The binder covers a mostly helical surface of its target, a thioredoxin-like fold domain-containing protein from an Acidobacteriota bacterium, along with a neighbouring strand and loops. All structures and binding effects described here come from prediction, not measurement.

Target sequence: MEAESYENPDLASFINENFVPLGVHINENRKNFHRFDVVWTPTVLVSNADGKERYRLEGYLSKDEFRAFLEMGLGRVAFMKKDFANAEKHYSNVLDQNPDSHFAPEAVYYRGVSNYSSTHDHTVLADVAKTFTEKYQDSEWALKSVPWLNE

Starting binder, 92 residues: MALDEIERRLRRAIRRAAGGFSPSQVRIEASPETVEEAEQIADRVIREEGEELAAEEDIELDATIPVLTFKKKGKDRSALLVDFEISRRRRQ

Predicted complex (target, then binder):
């Protein structure tokens, strides 16, 4: 298991600009107990302004994927407070920066739910389901979108 | 779906998620004609379970319930997407 440094100046600026008063918490105190299948360290949490957990990662990501994780966290913060326009924006940012991100299928799904919830455009959910017939077919989010197919 | 069944399934899903057995999102299907009542039930259940989990388990429950309407085989369908978060409060 390889650890990635969080000393990137561009990443630090992104965190400072977007995560006050929001929280990012990193726990690097635990070792990997491979024989016991324990998934740990670091644990990274995104919390809202009230300290409530919104998104969680256990393990390490590349710098680019960690930035995507943080953006997913911002989307989740907005989503849970029903700020669907801003949730959609954050999920779009994940996809705009890397449509092959580990987080891309989830971002497609929640961007669509957020867009529908803010606009009530009847076609949005069907468009999400169609996207999953073309991309990310093995993801759990593809399965969750199946009911929205208008065949 | 009967009102009792929606309530029972949601309470079970919340308790299973609190115990670590379920994801934090549950889809509850409803007809367009009953979806508003189903949403009111879900809001009440979330509030009641949240109070019980906080008192009994020191667990915070928070939720958002998007109401989705979409077409399937040319007919309007509705679902509640009950999206909730479970976290353990720290006591100091």
């Amino acid at each position: 298991m390889e650890a990635e440094s969080y000393e990137n100046p561009d990443l630090a600026s992104f965190i400072n600009e977007n995560f006050v008063p929001l929280g990012v918490h990193i726990n690097e105190n635990r070792k990997n107990f491979h024989r016991f299948d324990v998934v740990w360290t670091p644990t990274v949490l995104v919390s809202n302004a009230d300290g409530k957990e919104r998104y969680r990662l256990e393990g390490y990501l590349s710098k680019d994927e960690f930035r995507a994780f943080l953006e997913m966290g911002l989307g989740r913060v907005a989503f849970m407070k029903k700020d669907f326009a801003n949730a959609e924006k954050h999920y779009s940012n994940v996809l705009d920066q890397n449509p092959d991100s580990h987080f891309a299928p989830e971002a497609v799904y929640y961007r669509g739910v957020s867009n529908y919830s803010s606009t009530h455009d009847h076609t949005v959910l069907a468009d999400v389901a169609k996207t999953f017939t073309e991309k990310y077919q093995d993801s759990e989010w593809a399965l969750k979108s199946v009911p929205w197919l208008n065949e | 779906m009967a009102l009792d069944e929606i309530e029972r399934r949601l309470r079970r899903a919340i308790r299973r998620a609190a115990g670590g057995f379920s994801p934090s999102q549950v889809r509850i299907e409803a007809s367009p004609e009953t979806v508003e009542e189903a949403e009111q039930i879900a809001d009440r259940v979330i509030r009641e379970e949240g109070e019980e989990l906080a008192a009994e388990e020191d667990i915070e429950l928070d939720a958002t319930i998007p109401v989705l309407t979409f077409k399937k085989k040319g007919k309007d369908r509705s679902a509640l997407l009950v999206d909730f978060e479970i976290s353990r409060r720290r006591r100091q």

Each round makes replacements in the binder and compares the variant with the template, the best design up to that point.

## Round 1: Asp83Tyr

Would Asp83Tyr make the binder better?

Result: Probably not; it looks worse. Asp83, on the binder's third strand, forms a salt bridge with target Arg76, hydrogen-bonds to Tyr110 and lies against Phe79. With tyrosine, no reliable complex emerges. A bulky neutral ring probably cannot stand in for a small acid at this site. Asp83 stays.

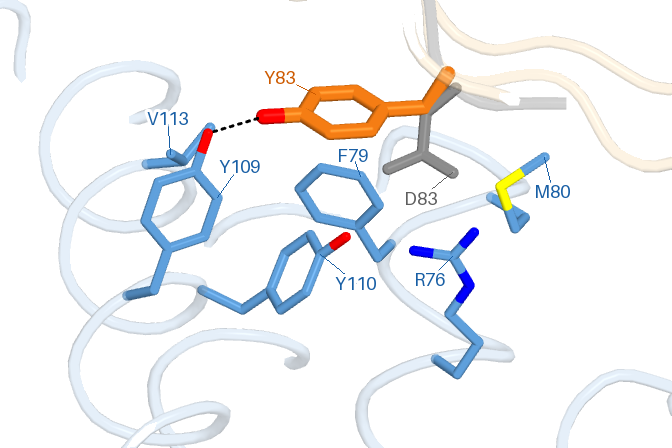
Asp83Tyr near Arg76, Phe79 and Tyr110, with the old side chain in gray, the new one in orange and target residues in blue. Here and below, any dashes link polar atoms that lie close in one sampled model; the discussion ignores those that don't recur across predictions.

## Round 2: Glu85Asp

Does Glu85Asp compromise recognition of the target?

Result: No, predicted recognition improves. Glu85, further along the third strand, pairs with target Arg76 and touches Met80. Aspartate keeps these contacts and adds a salt bridge to Arg54, so the shorter side chain seems to place its charge better between the arginines. Asp85 enters the template.

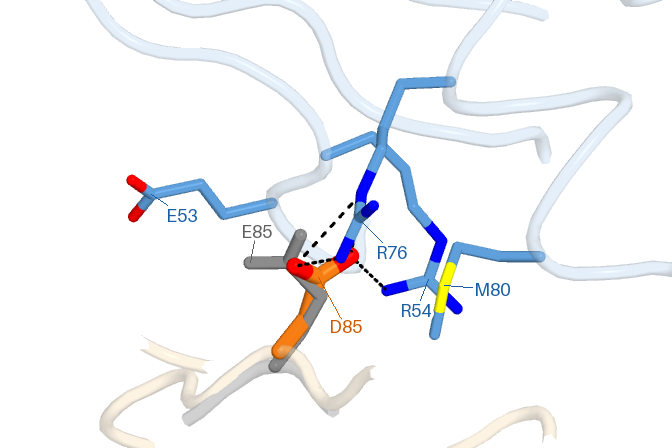
Glu85Asp with target Arg54, Arg76 and Met80.

## Round 3: Thr64Met and Thr69Phe

Would the variant with Thr64Met and Thr69Phe bind the target less well than the template?

Result: No, it is predicted to bind better. Both positions lie on the binder's second strand. Thr64 rests against target Phe79 and Met80, and the longer methionine also reaches Lys82 and Phe84, a plausible fit for this largely nonpolar patch. Phe69 keeps the backbone hydrogen bond to target Tyr116 but loses threonine's contact with His122.

Elsewhere, contacts appear with target Trp148, Leu149 and Glu151, while binder Asp62 lets go of Lys52 and binder Asp85 of Met80. Neither replacement is tested alone, so the credit cannot be assigned. Both are carried forward.

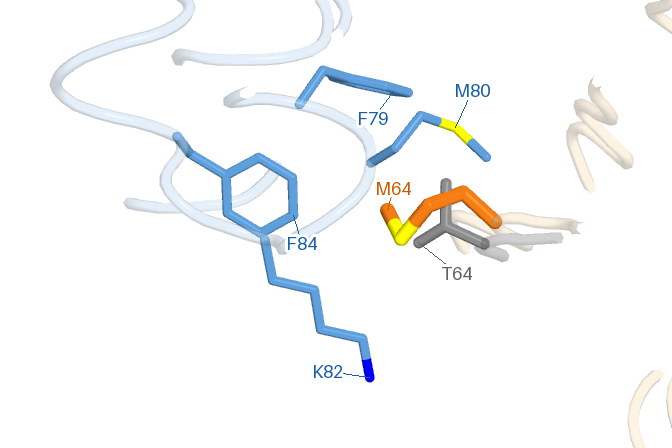
Thr64Met with target Phe79, Met80, Lys82 and Phe84.

## Round 4: Glu60Gln

Would Glu60Gln make the binder better?

Result: Probably not; it looks far worse. Glu60, on the second strand, only grazes target Lys52, yet glutamine leaves the binder without a dependable pose. Lost attraction to the lysine may contribute, but so faint a contact hardly explains the size of the effect. Glu60 stays.

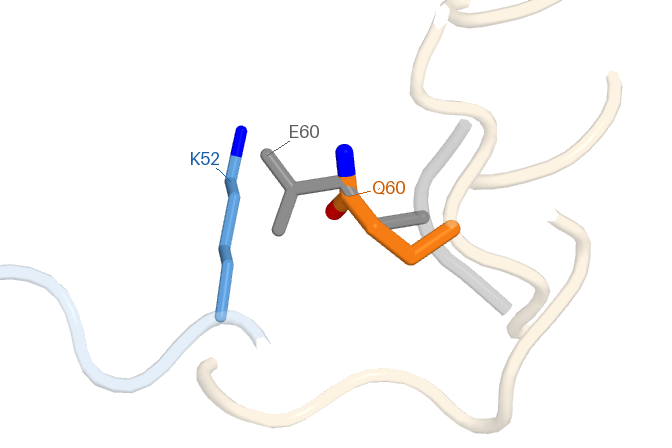
Glu60Gln beside target Lys52.

## Round 5: Phe70His

Does Phe70His compromise recognition of the target?

Result: Yes, in the prediction it is severely compromised. Phe70, on the second strand, nestles against target Leu125 and Trp148. Histidine keeps only Trp148, and binder Lys73 loses its contact with target Glu151. The smaller, more polar ring probably suits this hydrophobic site poorly. The template keeps Phe70.

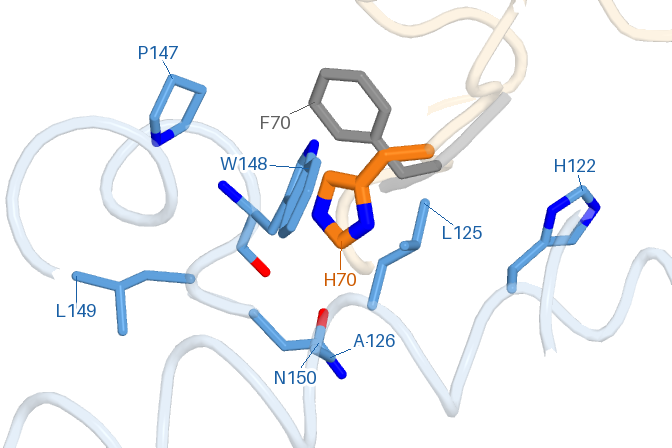
Phe70His among target His122, Leu125, Pro147 and Trp148.

## Round 6: Lys72Leu

Would the Lys72Leu variant bind the target less well than the template?

Result: Yes, it is expected to bind far less well. Lys72, at the end of the second strand, hydrogen-bonds to the backbone of target Val146 and Leu149 and leans on Pro147. Leucine merely brushes Pro147 and Leu149, and the binder shifts position. Its side chain cannot donate hydrogen bonds, which suggests that lysine's amino group helps anchor this end. Lys72 remains.

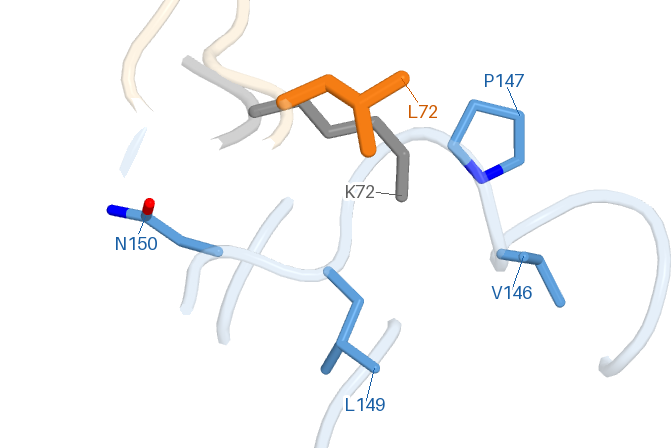
Lys72Leu with target Val146, Pro147 and Leu149.

## Round 7: Arg27Met

Would Arg27Met make the binder better?

Result: Probably, yes. Arg27, on the first strand, lies against target Pro147, and methionine contacts Trp148 as well. A flexible, uncharged side chain plausibly fits these rings better.

Other contacts rearrange too. Binder Lys73 gains a backbone hydrogen bond to target Asn150, and binder Asp85 regains Met80. Binder Pro66, Lys72 and Leu81 lose contacts with Val113, Leu149 and Trp148, respectively. Met27 joins the template.

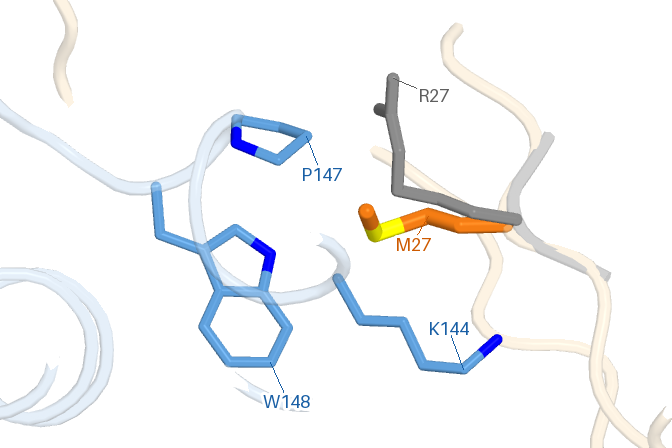
Arg27Met with target Lys144, Pro147 and Trp148.

## Round 8: Ile86Leu

Does Ile86Leu compromise recognition of the target?

Result: No, modelled recognition is essentially unaffected. At this third-strand position, either residue only skims target Glu53. Small packing changes occur elsewhere, but exchanging similar hydrophobic side chains at the margin seems to matter little. Ile86 is retained.

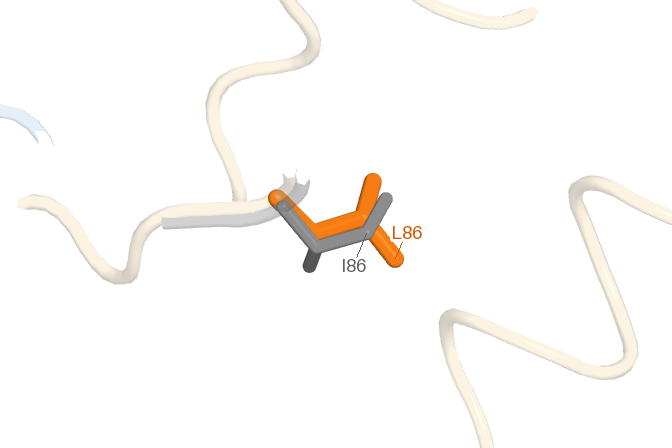
Ile86Leu, with no target residue close enough to be drawn.

## Round 9: Lys71Arg

Would the Lys71Arg variant bind the target less well than the template?

Result: No, it is predicted to bind about as well. Lys71, on the second strand, makes glancing contact with target His122, Trp148 and Asn150. Arginine keeps the positive charge and settles against His122, with no evident benefit. Lys71 stays.

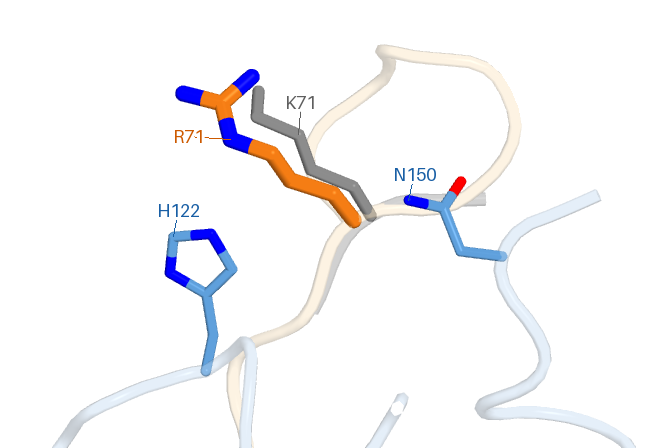
Lys71Arg near target His122 and Asn150.

## Round 10: Ile86Glu

Would Ile86Glu make the binder better?

Result: Probably not; it looks far worse. Ile86 has only its faint contact with target Glu53, but the glutamate variant yields no convincing complex. Since leucine is tolerated, the charge is the likely problem: it might repel Glu53 or unsettle the binder's own strand. Ile86 remains.

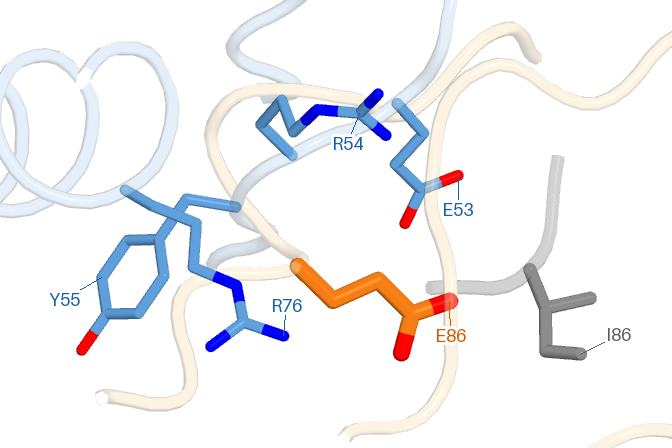
Ile86Glu, laid onto the template's pose, near target Glu53, Arg54, Tyr55 and Arg76.

## Round 11: Asp62Val

Does Asp62Val compromise recognition of the target?

Result: Yes, predicted recognition is compromised. Asp62, on the second strand, forms salt bridges with target Lys52 and Arg54, whereas valine just grazes Arg54 and Met80. Binder Lys73 also loses its bond to target Asn150. Small packing gains elsewhere apparently cannot make up for removing an acid from this basic patch. Asp62 is kept.

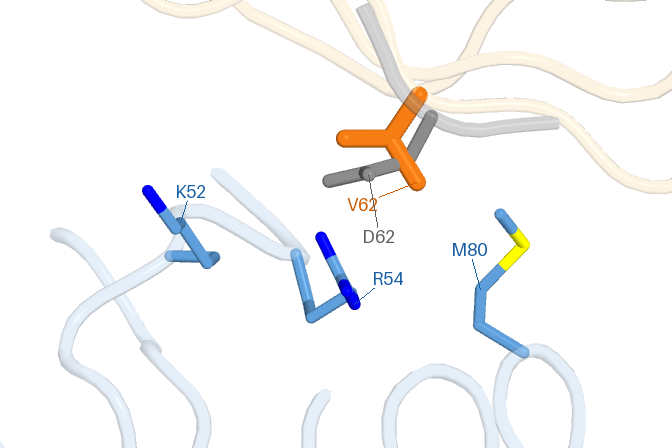
Asp62Val with target Lys52, Arg54 and Met80.

## Round 12: Glu60Asp and Arg89Ala

Would the variant with Glu60Asp and Arg89Ala bind the target less well than the template?

Result: Yes, far less well by prediction. In the current template, Glu60 forms a salt bridge with target Lys52, which Arg89, in the binder's tail, scarcely contacts. The variant has no trustworthy pose. Aspartate may be too short to serve at position 60, but the loss of Arg89 could also be responsible. Neither replacement is adopted.

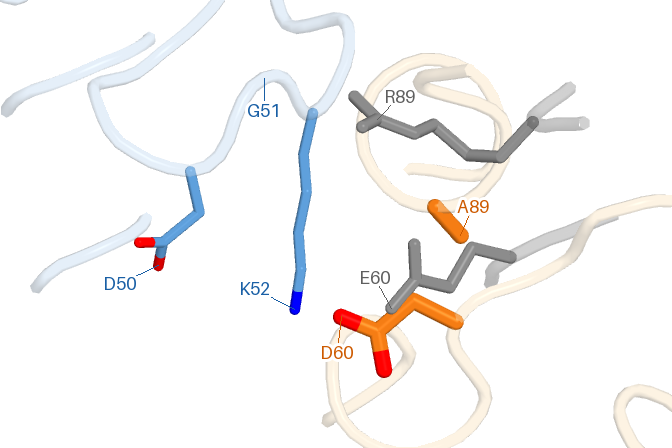
Glu60Asp and Arg89Ala, laid onto the template's pose, near target Asp50, Gly51 and Lys52.

## Round 13: Arg89Phe

Would Arg89Phe make the binder better?

Result: Probably not; it looks far worse. With phenylalanine, no reliable complex is obtained. An aromatic ring may be ill suited to the polar target loop nearby, although arginine's marginal contact with Lys52 does not account for such a drop. Arg89 stays.

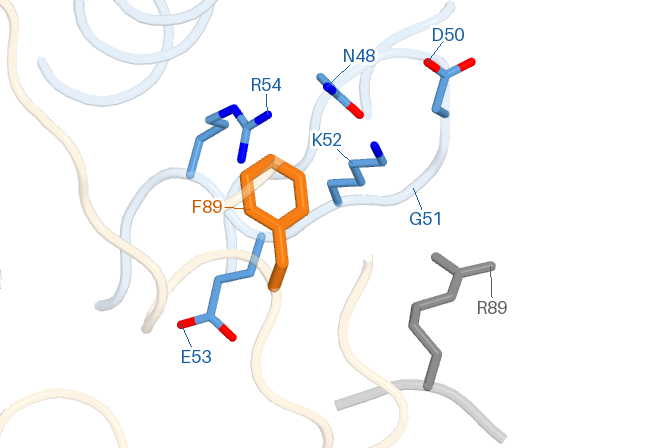
Arg89Phe, laid onto the template's pose, near target Asp50, Lys52 and Glu53.

## Round 14: Arg89Glu

Does Arg89Glu compromise recognition of the target?

Result: No, computed recognition is about the same. Arginine's light touch on target Lys52 gives way to no lasting contact, with minor packing changes elsewhere. As charge reversal is tolerated and phenylalanine is not, position 89 may simply prefer a polar residue. The template keeps Arg89.

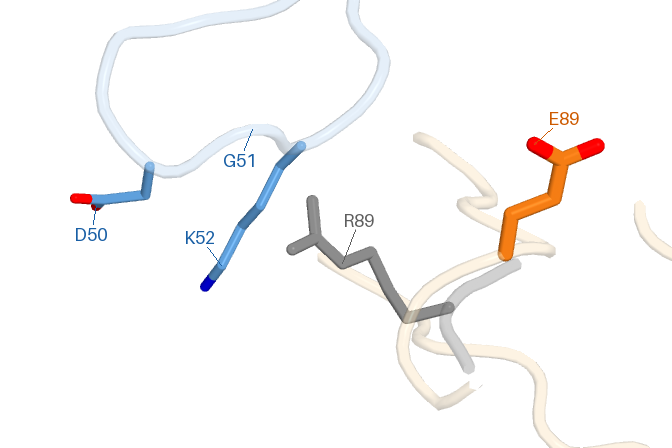
Arg89Glu near target Asp50, Gly51 and Lys52.

## Round 15: Pro66Thr

Would the Pro66Thr variant bind the target less well than the template?

Result: No, it is expected to bind better. Pro66, in the middle of the second strand, sits only loosely against target Phe79, Val113 and Ser117, while threonine presses against Tyr116. Threonine also restores a backbone NH and favors strand geometry, which may help the sheet settle.

A binder loop engages as well: Phe21 contacts target Arg56, and Ser22 touches Glu53 and forms a backbone-to-backbone hydrogen bond with Arg56. Binder Phe70 loses target Leu125, so that particular contact appears dispensable. Thr66 is carried forward.

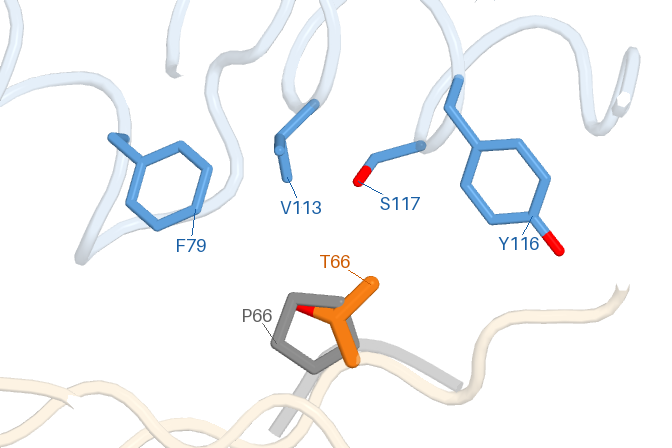
Pro66Thr with target Phe79, Val113, Tyr116 and Ser117.

## What this target wants

The best design combines Arg27Met, Thr64Met, Pro66Thr, Thr69Phe and Glu85Asp. It is predicted to be far better than the start, with a confidently modelled interface.

Final binder: MALDEIERRLRRAIRRAAGGFSPSQVMIEASPETVEEAEQIADRVIREEGEELAAEEDIELDAMITVLFFKKKGKDRSALLVDFDISRRRRQ

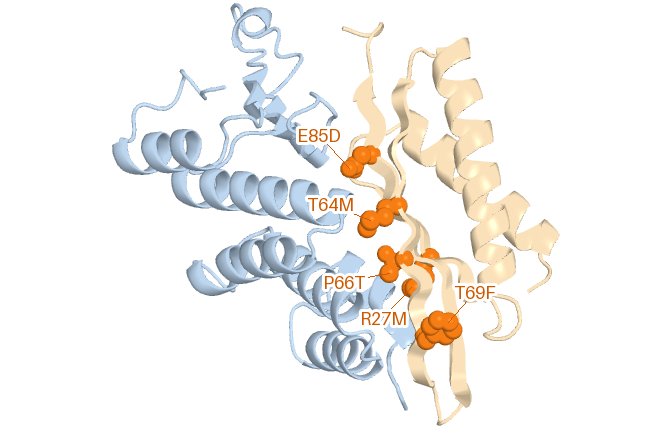
The whole final complex, with the target in pale blue, the binder in pale orange and side chains that differ from the start as orange spheres.

The predictions favor acids facing the target's basic patch: binder Glu60 at Lys52, Asp62 at Arg54, Asp83 at Arg76, and the short Asp85 between the arginines.

They also favor nonpolar side chains around target Pro147 and Trp148, supplied by binder Met27 and Phe70, with a hydrogen-bond donor, Lys72, reaching the nearby target backbone. Threonine is preferred to proline at binder position 66, beside target Tyr116. Binder Met64 covers the target's Phe79, Met80 and Phe84, though its predicted benefit is known only together with Phe69. Binder Gln25, bonded to Tyr109 and Tyr110, and Leu68, against Tyr116, Leu125 and Trp148, also contribute contacts but are never varied.

The predictions argue against neutralizing the acids at binder positions 60, 62 and 83, and against histidine at 70, leucine at 72, glutamate at 86 and phenylalanine at 89. Even positions with little target contact can be sensitive to side-chain chemistry.